# Designing an antibody against an E. coli AraC family regulator

An arginine near the end of a helix marks this site on an AraC family transcriptional regulator from Escherichia coli. Hydrophobic side chains precede it, and a short polar loop follows. The binder is an antibody Fv. All structures and effects on binding here come from computation, with no measurement behind them.

Target: MFMSDSCLRKQLSKENLTFKKIMLDIKMKHASLFLRTTDKNIDEISCLVGFNSTSYFIKVFKEYYNTTPKKYNGIYSITQSTLP

Starting Fv: VH: EVKLHQSGAELVNPGASVKISCKAPGYLSDNRYMEWVKQRPGHGLEWIGEIFVSSGITNYNEKFKDKATFTADTSSNTAYMQLSSLTSDDSAVYYCAKPGPRYWGQGTTVTVSS VL: DIELTQSPSSMYASLGERVTITCKASQDIIAFVNWFQQKPGKSPKTLIYHTSNLADGVPSRFSGSGSGQDYSLIISSLEFEDMGIYYCLQLTEIPFTFGGGTKLELK

Here is the predicted structure of the unmutated complex.
């Protein structure tokens, strides 16, 4: 009759992970554009893209782009890939 | 704040080349782009491209990739744009600018004689 | 290339009037729009960056808004010094592209 509690929790967890991936892609695209197009410092950019900690933002950015925000030099083109 | 100072007006013959300078004291060592923009009367503004000064990496608008060449000299805090094979369509005011752009140079007028 | 269509292409307005200039993009540009003012014989001056952020030294009568494909520059109360040509610029993908401009003249 109804989906089991275990099955429902699995489905909701899967949808939550997909949403987090989409939000990360958006945040990282916006961060890269702020770095290229403004004079904003890293603290300001981290706040604008929704991070509570600049150090955590730098870690996530580095994992995503394989370079720090400070060293970012435009090698990474603005992706045309659909944000999932 | 940092001011961008461009080289003076150029009157040149068709087929020649011109090299426009953009002096940016204190800026070019900051791992930032220098943007280049073209303006013809009645044709608005066109983005030519940009150079990442510390590495020399460039991004050109495809429209200008065979027309413009960007270079930079960090020791003199100067970015350059060379325009080659000049025609009347190249007669324009050319600007350098910080990214965004946020601060613009005063412009360099290039006039290609007939 | 992303096309930006500015409206109107030119207009006359009276001192103290509220002026709205629009910029419509051919695709979503996710708020990466800057606005510029150019007075005759001068280089462009940046007014607004990232849709709504006022650049340093720009009077508070200037503001920006929008999302998706539709963006606006607003002058709440026109002053004599505001005459000139206004441009929008998208910064989401290369080549970066400008709108065609809006010439604002005093009535």

Heavy and light chain residues carry the prefixes H: and L: and are numbered sequentially along each chain. Unprefixed residues belong to the target. At the start, that arginine, R36, forms a salt bridge with H:E50, while the light chain covers H30, L33 and F34. Each step modifies the current lead, the best design so far.

## Around R36 and N73

Step 1 pairs H:F52→N in CDR-H2 with L:F96→Y in CDR-L3, and is predicted to boost binding. L:F96 only grazed R36, whereas tyrosine adds a hydroxyl and hydrogen bonds to it. H:N52 gives up most of the phenylalanine's packing against N73. Either swap could be responsible, and both enter the current lead.

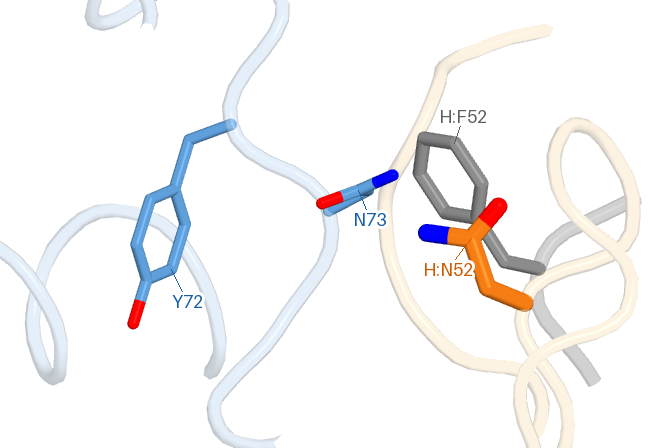
H:F52→N beside Y72 and N73, with the old side chain gray, the new one orange and target residues blue. Throughout, dashed lines are the polar contacts of just the one model drawn; some don't hold up in repeat predictions, and the text doesn't count them.

Step 2, L:Y96→N, leaves predicted binding about the same. The shorter asparagine has no lasting target contact, and the pose shifts. The hydrogen bond to R36 therefore seems dispensable here, though the current lead keeps tyrosine.

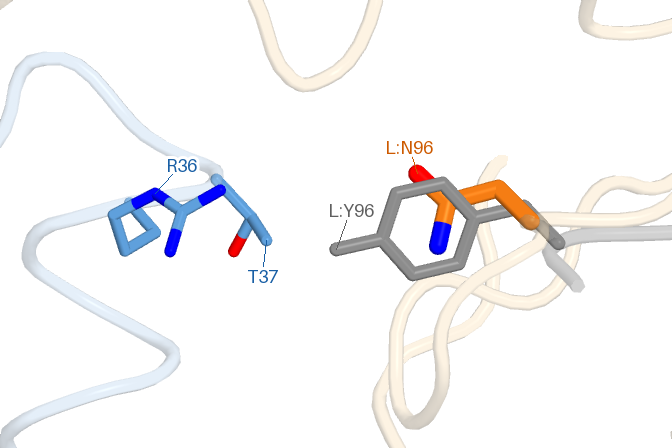
L:Y96→N with R36 and T37.

## The helix face and T37

With L:N53→D and L:L91→G in step 3, the Fv is less likely to bind, by the model. L:L91 in CDR-L3 rested on T37, and glycine removes that side chain. Aspartate might suit K40, which L:N53 in CDR-L2 brushed, but the variant has no reliable pose in which to check. Both swaps are dropped.

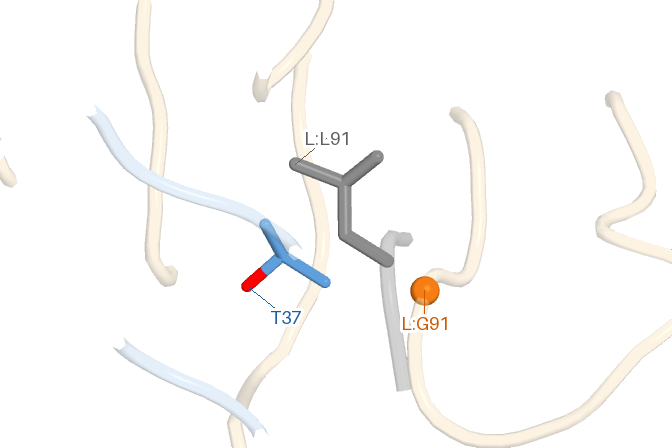
L:L91→G with T37.

Step 4 combines H:Y33→L, H:N59→P, H:P99→Y and L:F32→W, and the modelled interaction gets weaker. H:Y33 lay against R36 and N73 and bonded to the N73 backbone, while H:N59 skimmed R36. Bulkier rings replace H:P99 on T38 and L:F32 on H30, L33 and F34. Crowding is possible, but no dependable pose emerges to single out a cause. The current lead stands.

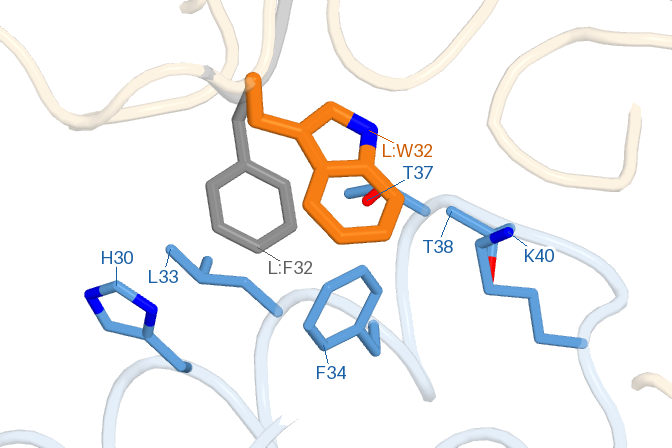
L:F32→W with H30, L33, F34, T37, T38 and K40, the variant laid onto the earlier pose.

In step 5, H:G100→Y and L:L91→F are predicted to diminish binding sharply. Both positions faced T37, the CDR-H3 glycine lightly and the leucine more closely. The variant cannot be placed with confidence, perhaps because there is too little room for the added rings. Neither is kept.

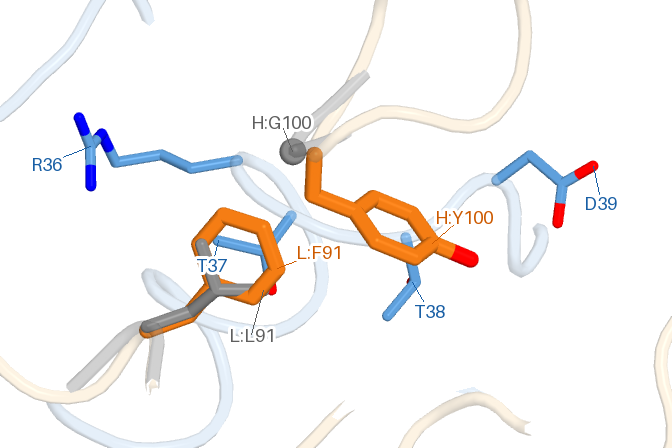
H:G100→Y and L:L91→F with R36, T37, T38 and D39, the variant laid onto the earlier pose.

## CDR-H3, CDR-L1 and their neighbours

Step 6 makes the single swap H:P99→M, and the modelled interaction gets stronger. Proline packed against T38, while methionine only brushes T37. Elsewhere, H:S55 gains a hydrogen bond to the G74 backbone, and H:R32 and H:R102 lose contacts with K40 and D39, respectively. These changes do not clearly explain the gain, though removing proline may let CDR-H3 relax. This becomes the current lead.

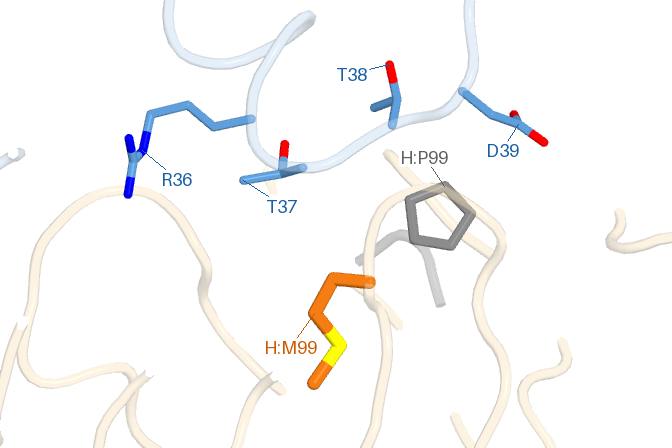
H:P99→M with R36, T37, T38 and D39.

After H:N31→G, H:S55→Y, H:P101→A and L:F32→Y in step 7, the Fv is far less likely to bind, by the model. H:N31 and H:S55 had hydrogen bonded to N73 and G74, and H:P101 had grazed D39. Tyrosine at L:32 adds a polar hydroxyl to a ring that sat on L33 and F34. With no trustworthy pose, the causes cannot be separated, and the set is discarded.

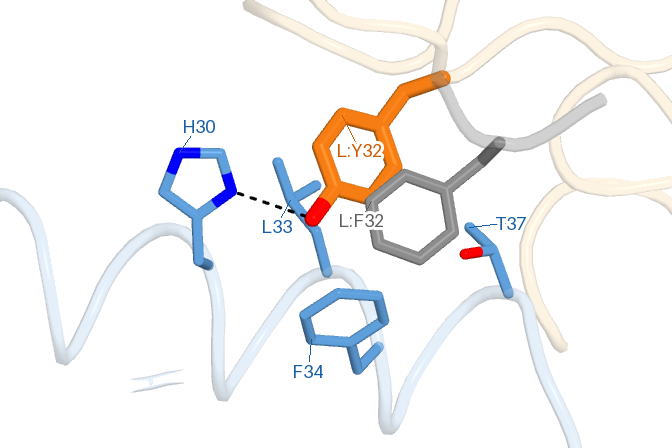
L:F32→Y with H30, L33, F34 and T37.

Step 8 tries L:F32→V alone, which is predicted to diminish binding greatly. Valine is hydrophobic but probably too short to cover L33 and F34 as the ring did. No convincing pose is found, and phenylalanine stays.

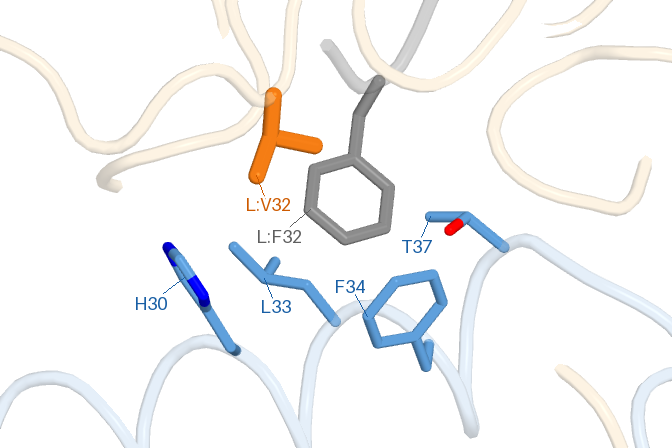
L:F32→V with H30, L33, F34 and T37.

## CDR-H1 and the T38–K40 loop

Step 9 brings H:R32→N and H:M99→T, and the modelled interaction weakens. H:R32 bonded to the T38 backbone and lay against D39. In the shifted pose, asparagine bonds to the G74 backbone instead, and H:T99 packs on T38. H:Y33 and H:S55 lose hydrogen bonds to the backbone at Y76 and G74, and new contacts by H:D30 and H:N31 apparently do not compensate. The current lead is unchanged.

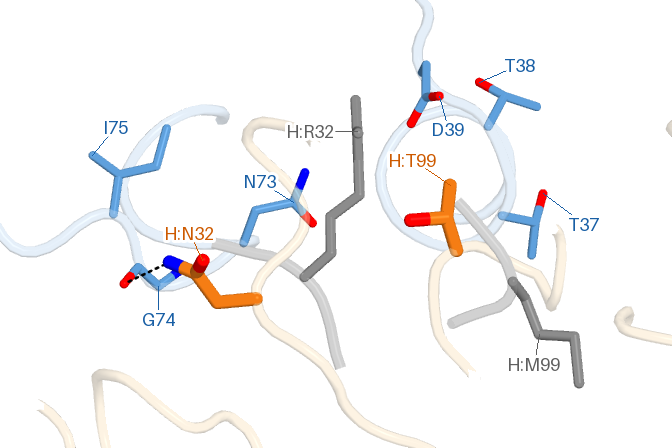
H:R32→N and H:M99→T with T37–D39 and N73–I75, the old binder laid onto the new pose.

Step 10 introduces H:D30→R, H:Y33→L, H:S55→P and H:N59→G, making the Fv more likely to bind, by the model. H:D30 had no stable contact. As the pose shifts, arginine hydrogen bonds to the backbone of L35, T38 and K40 and packs against L35 and D39. Its positive, donor-rich tip should suit the exposed carbonyls where a helix ends. H:N31 also bonds to the backbone there, while H:R32 lets go of T38 and D39.

Meanwhile, H:L33 keeps packing on R36 and picks up I75, but loses the tyrosine's bonds to N73 and Y76. H:P55 leaves G74, and H:G59 gives up bonds to S77 and T79. The trade seems to favor the end of the helix, although no swap is tested alone. All four pass into the current lead.

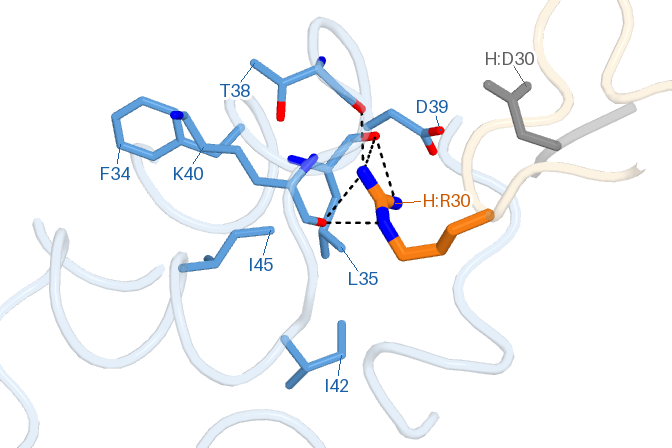
H:D30→R with F34, L35, T38, D39, K40, I42 and I45, the old binder laid onto the new pose.

In step 11, H:R30→A, H:L33→I, L:F32→I and L:I94→R make the modelled interaction much weaker. Alanine cannot supply the arginine's side-chain hydrogen bonds, and L:32 loses its ring. H:33 changes shape beside R36 and I75, and a charge replaces the isoleucine that lay on I78. Any of these could contribute, and the pose is too uncertain to say which. None is retained.

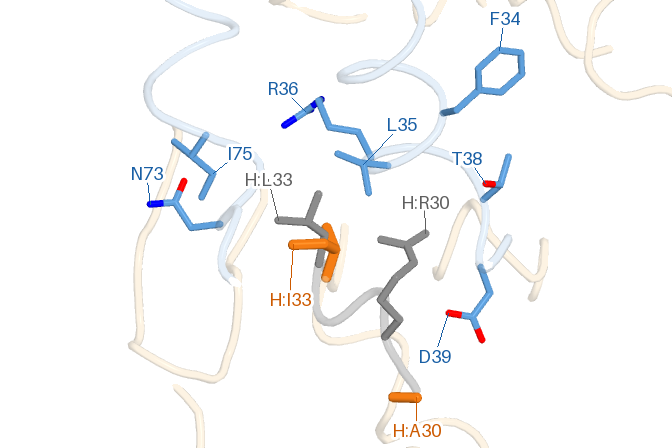
H:R30→A and H:L33→I with F34, L35, R36, T38, D39, N73 and I75, the variant laid onto the earlier pose.

## Hydrophobic patches and the end of the helix

Step 12, H:I57→V with L:I30→L, makes little difference to predicted binding. Valine keeps I75 but loses Y76. Leucine keeps H30 and trades L33 for K29, which also gains a salt bridge from L:E93. These positions seem to tolerate similar aliphatic residues, and the current lead stays as it is.

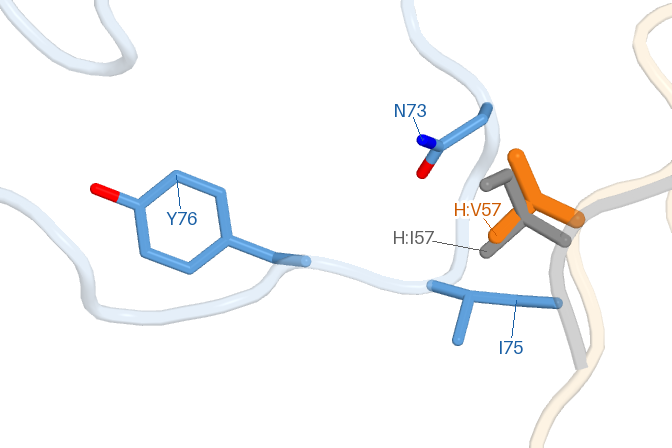
H:I57→V with N73, I75 and Y76.

With L:F32→N in step 13, the Fv is much less likely to bind, by the model. The ring spanned H30, L33 and F34, but the small, polar asparagine hardly reaches L33. The pose moves, and H:R30 loses its hold on L35 and T38 despite being on the other chain. A new salt bridge from H:E35 to R36 does not rescue the swap, which is set aside.

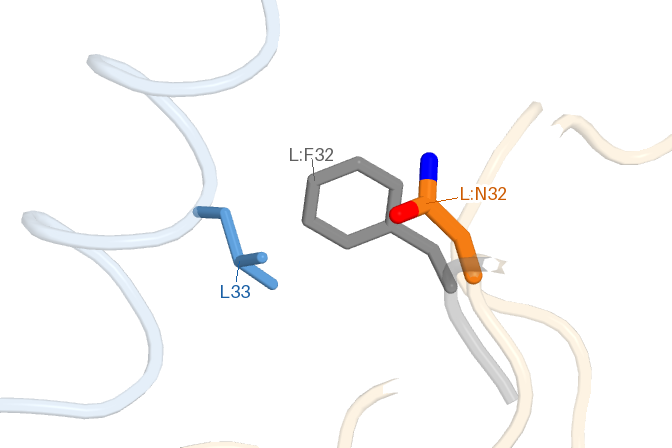
L:F32→N with L33, the old binder laid onto the new pose.

Step 14 combines H:R30→L, H:N31→V, H:T58→A and L:Y96→W, and is predicted to diminish binding severely. Leucine and valine lack side-chain hydrogen bond donors, and both lose contact with the target as the pose shifts. H:58 still just skims I75, and tryptophan packs on R36 and T37 in place of the tyrosine's hydrogen bond. The lost CDR-H1 network is the likeliest cause, though it is not isolated. The current lead holds.

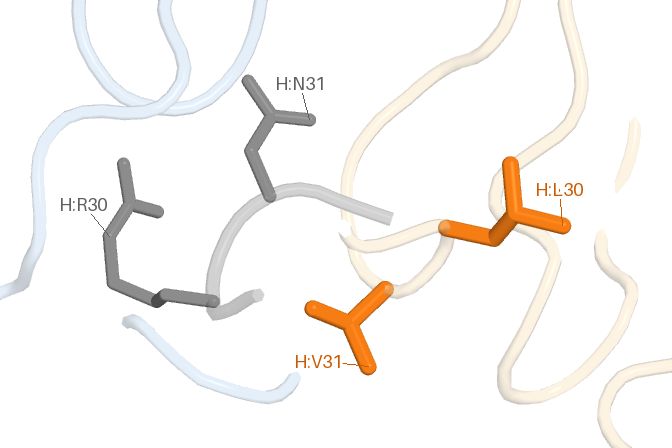
H:R30→L and H:N31→V, with the old binder laid onto the new pose and no target residue near enough to draw.

Step 15 is L:F32→T, and the modelled interaction becomes far weaker. Threonine retains only a glancing contact with L33, the pose shifts, and H:R30 again releases L35 and T38. As with valine and asparagine, a small side chain seems unable to stand in for the ring, so the swap is not adopted.

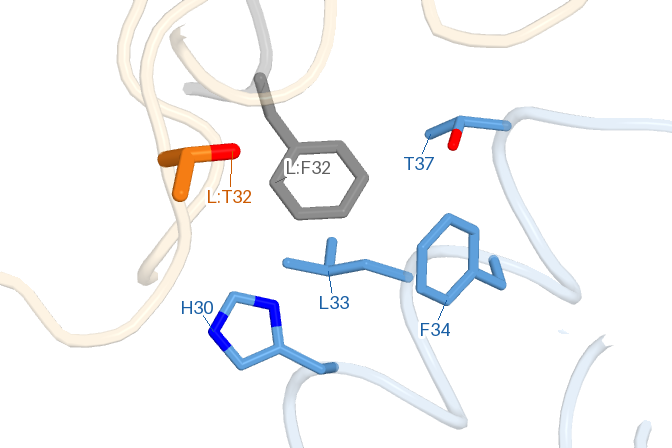
L:F32→T with H30, L33, F34 and T37.

## The resulting interface

The best design is the one from step 10, which also carries the swaps of steps 1 and 6. It is far more likely to bind than the starting Fv, by the model, and its predicted interface is moderately confident.

Final Fv: VH: EVKLHQSGAELVNPGASVKISCKAPGYLSRNRLMEWVKQRPGHGLEWIGEINVSPGITGYNEKFKDKATFTADTSSNTAYMQLSSLTSDDSAVYYCAKMGPRYWGQGTTVTVSS VL: DIELTQSPSSMYASLGERVTITCKASQDIIAFVNWFQQKPGKSPKTLIYHTSNLADGVPSRFSGSGSGQDYSLIISSLEFEDMGIYYCLQLTEIPYTFGGGTKLELK

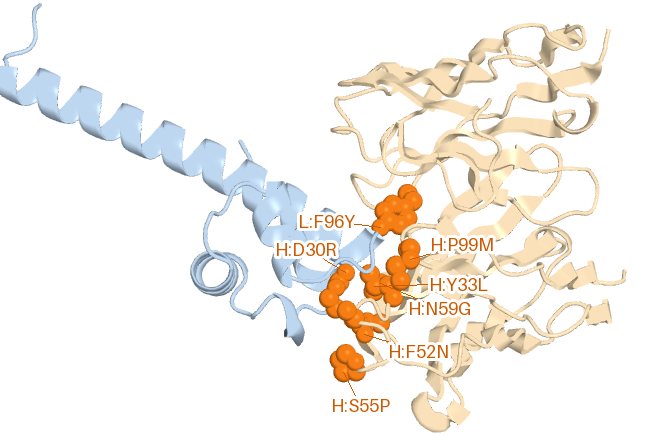
The final complex, with the target pale blue, the binder pale orange and side chains that differ from the start as orange spheres.

The predictions most clearly favor phenylalanine at L:32, covering H30, L33 and F34. Smaller residues there are very costly, and tyrosine and tryptophan appear only in unsuccessful combinations. They also favor hydrogen bond donors, H:R30 and H:N31, against the backbone from L35 to K40, and methionine over proline at H:99.

R36 is met by the acidic H:E50, the aliphatic H:L33 and the replaceable L:Y96. Aliphatic residues at H:57, L:30 and L:94 cover I75, the H30 region and I78, with some latitude at the first two. On the weaker evidence of combined swaps, the predictions favor keeping L:L91 and H:G100, and avoiding added bulk near T37 or nonpolar side chains at H:30 and H:31.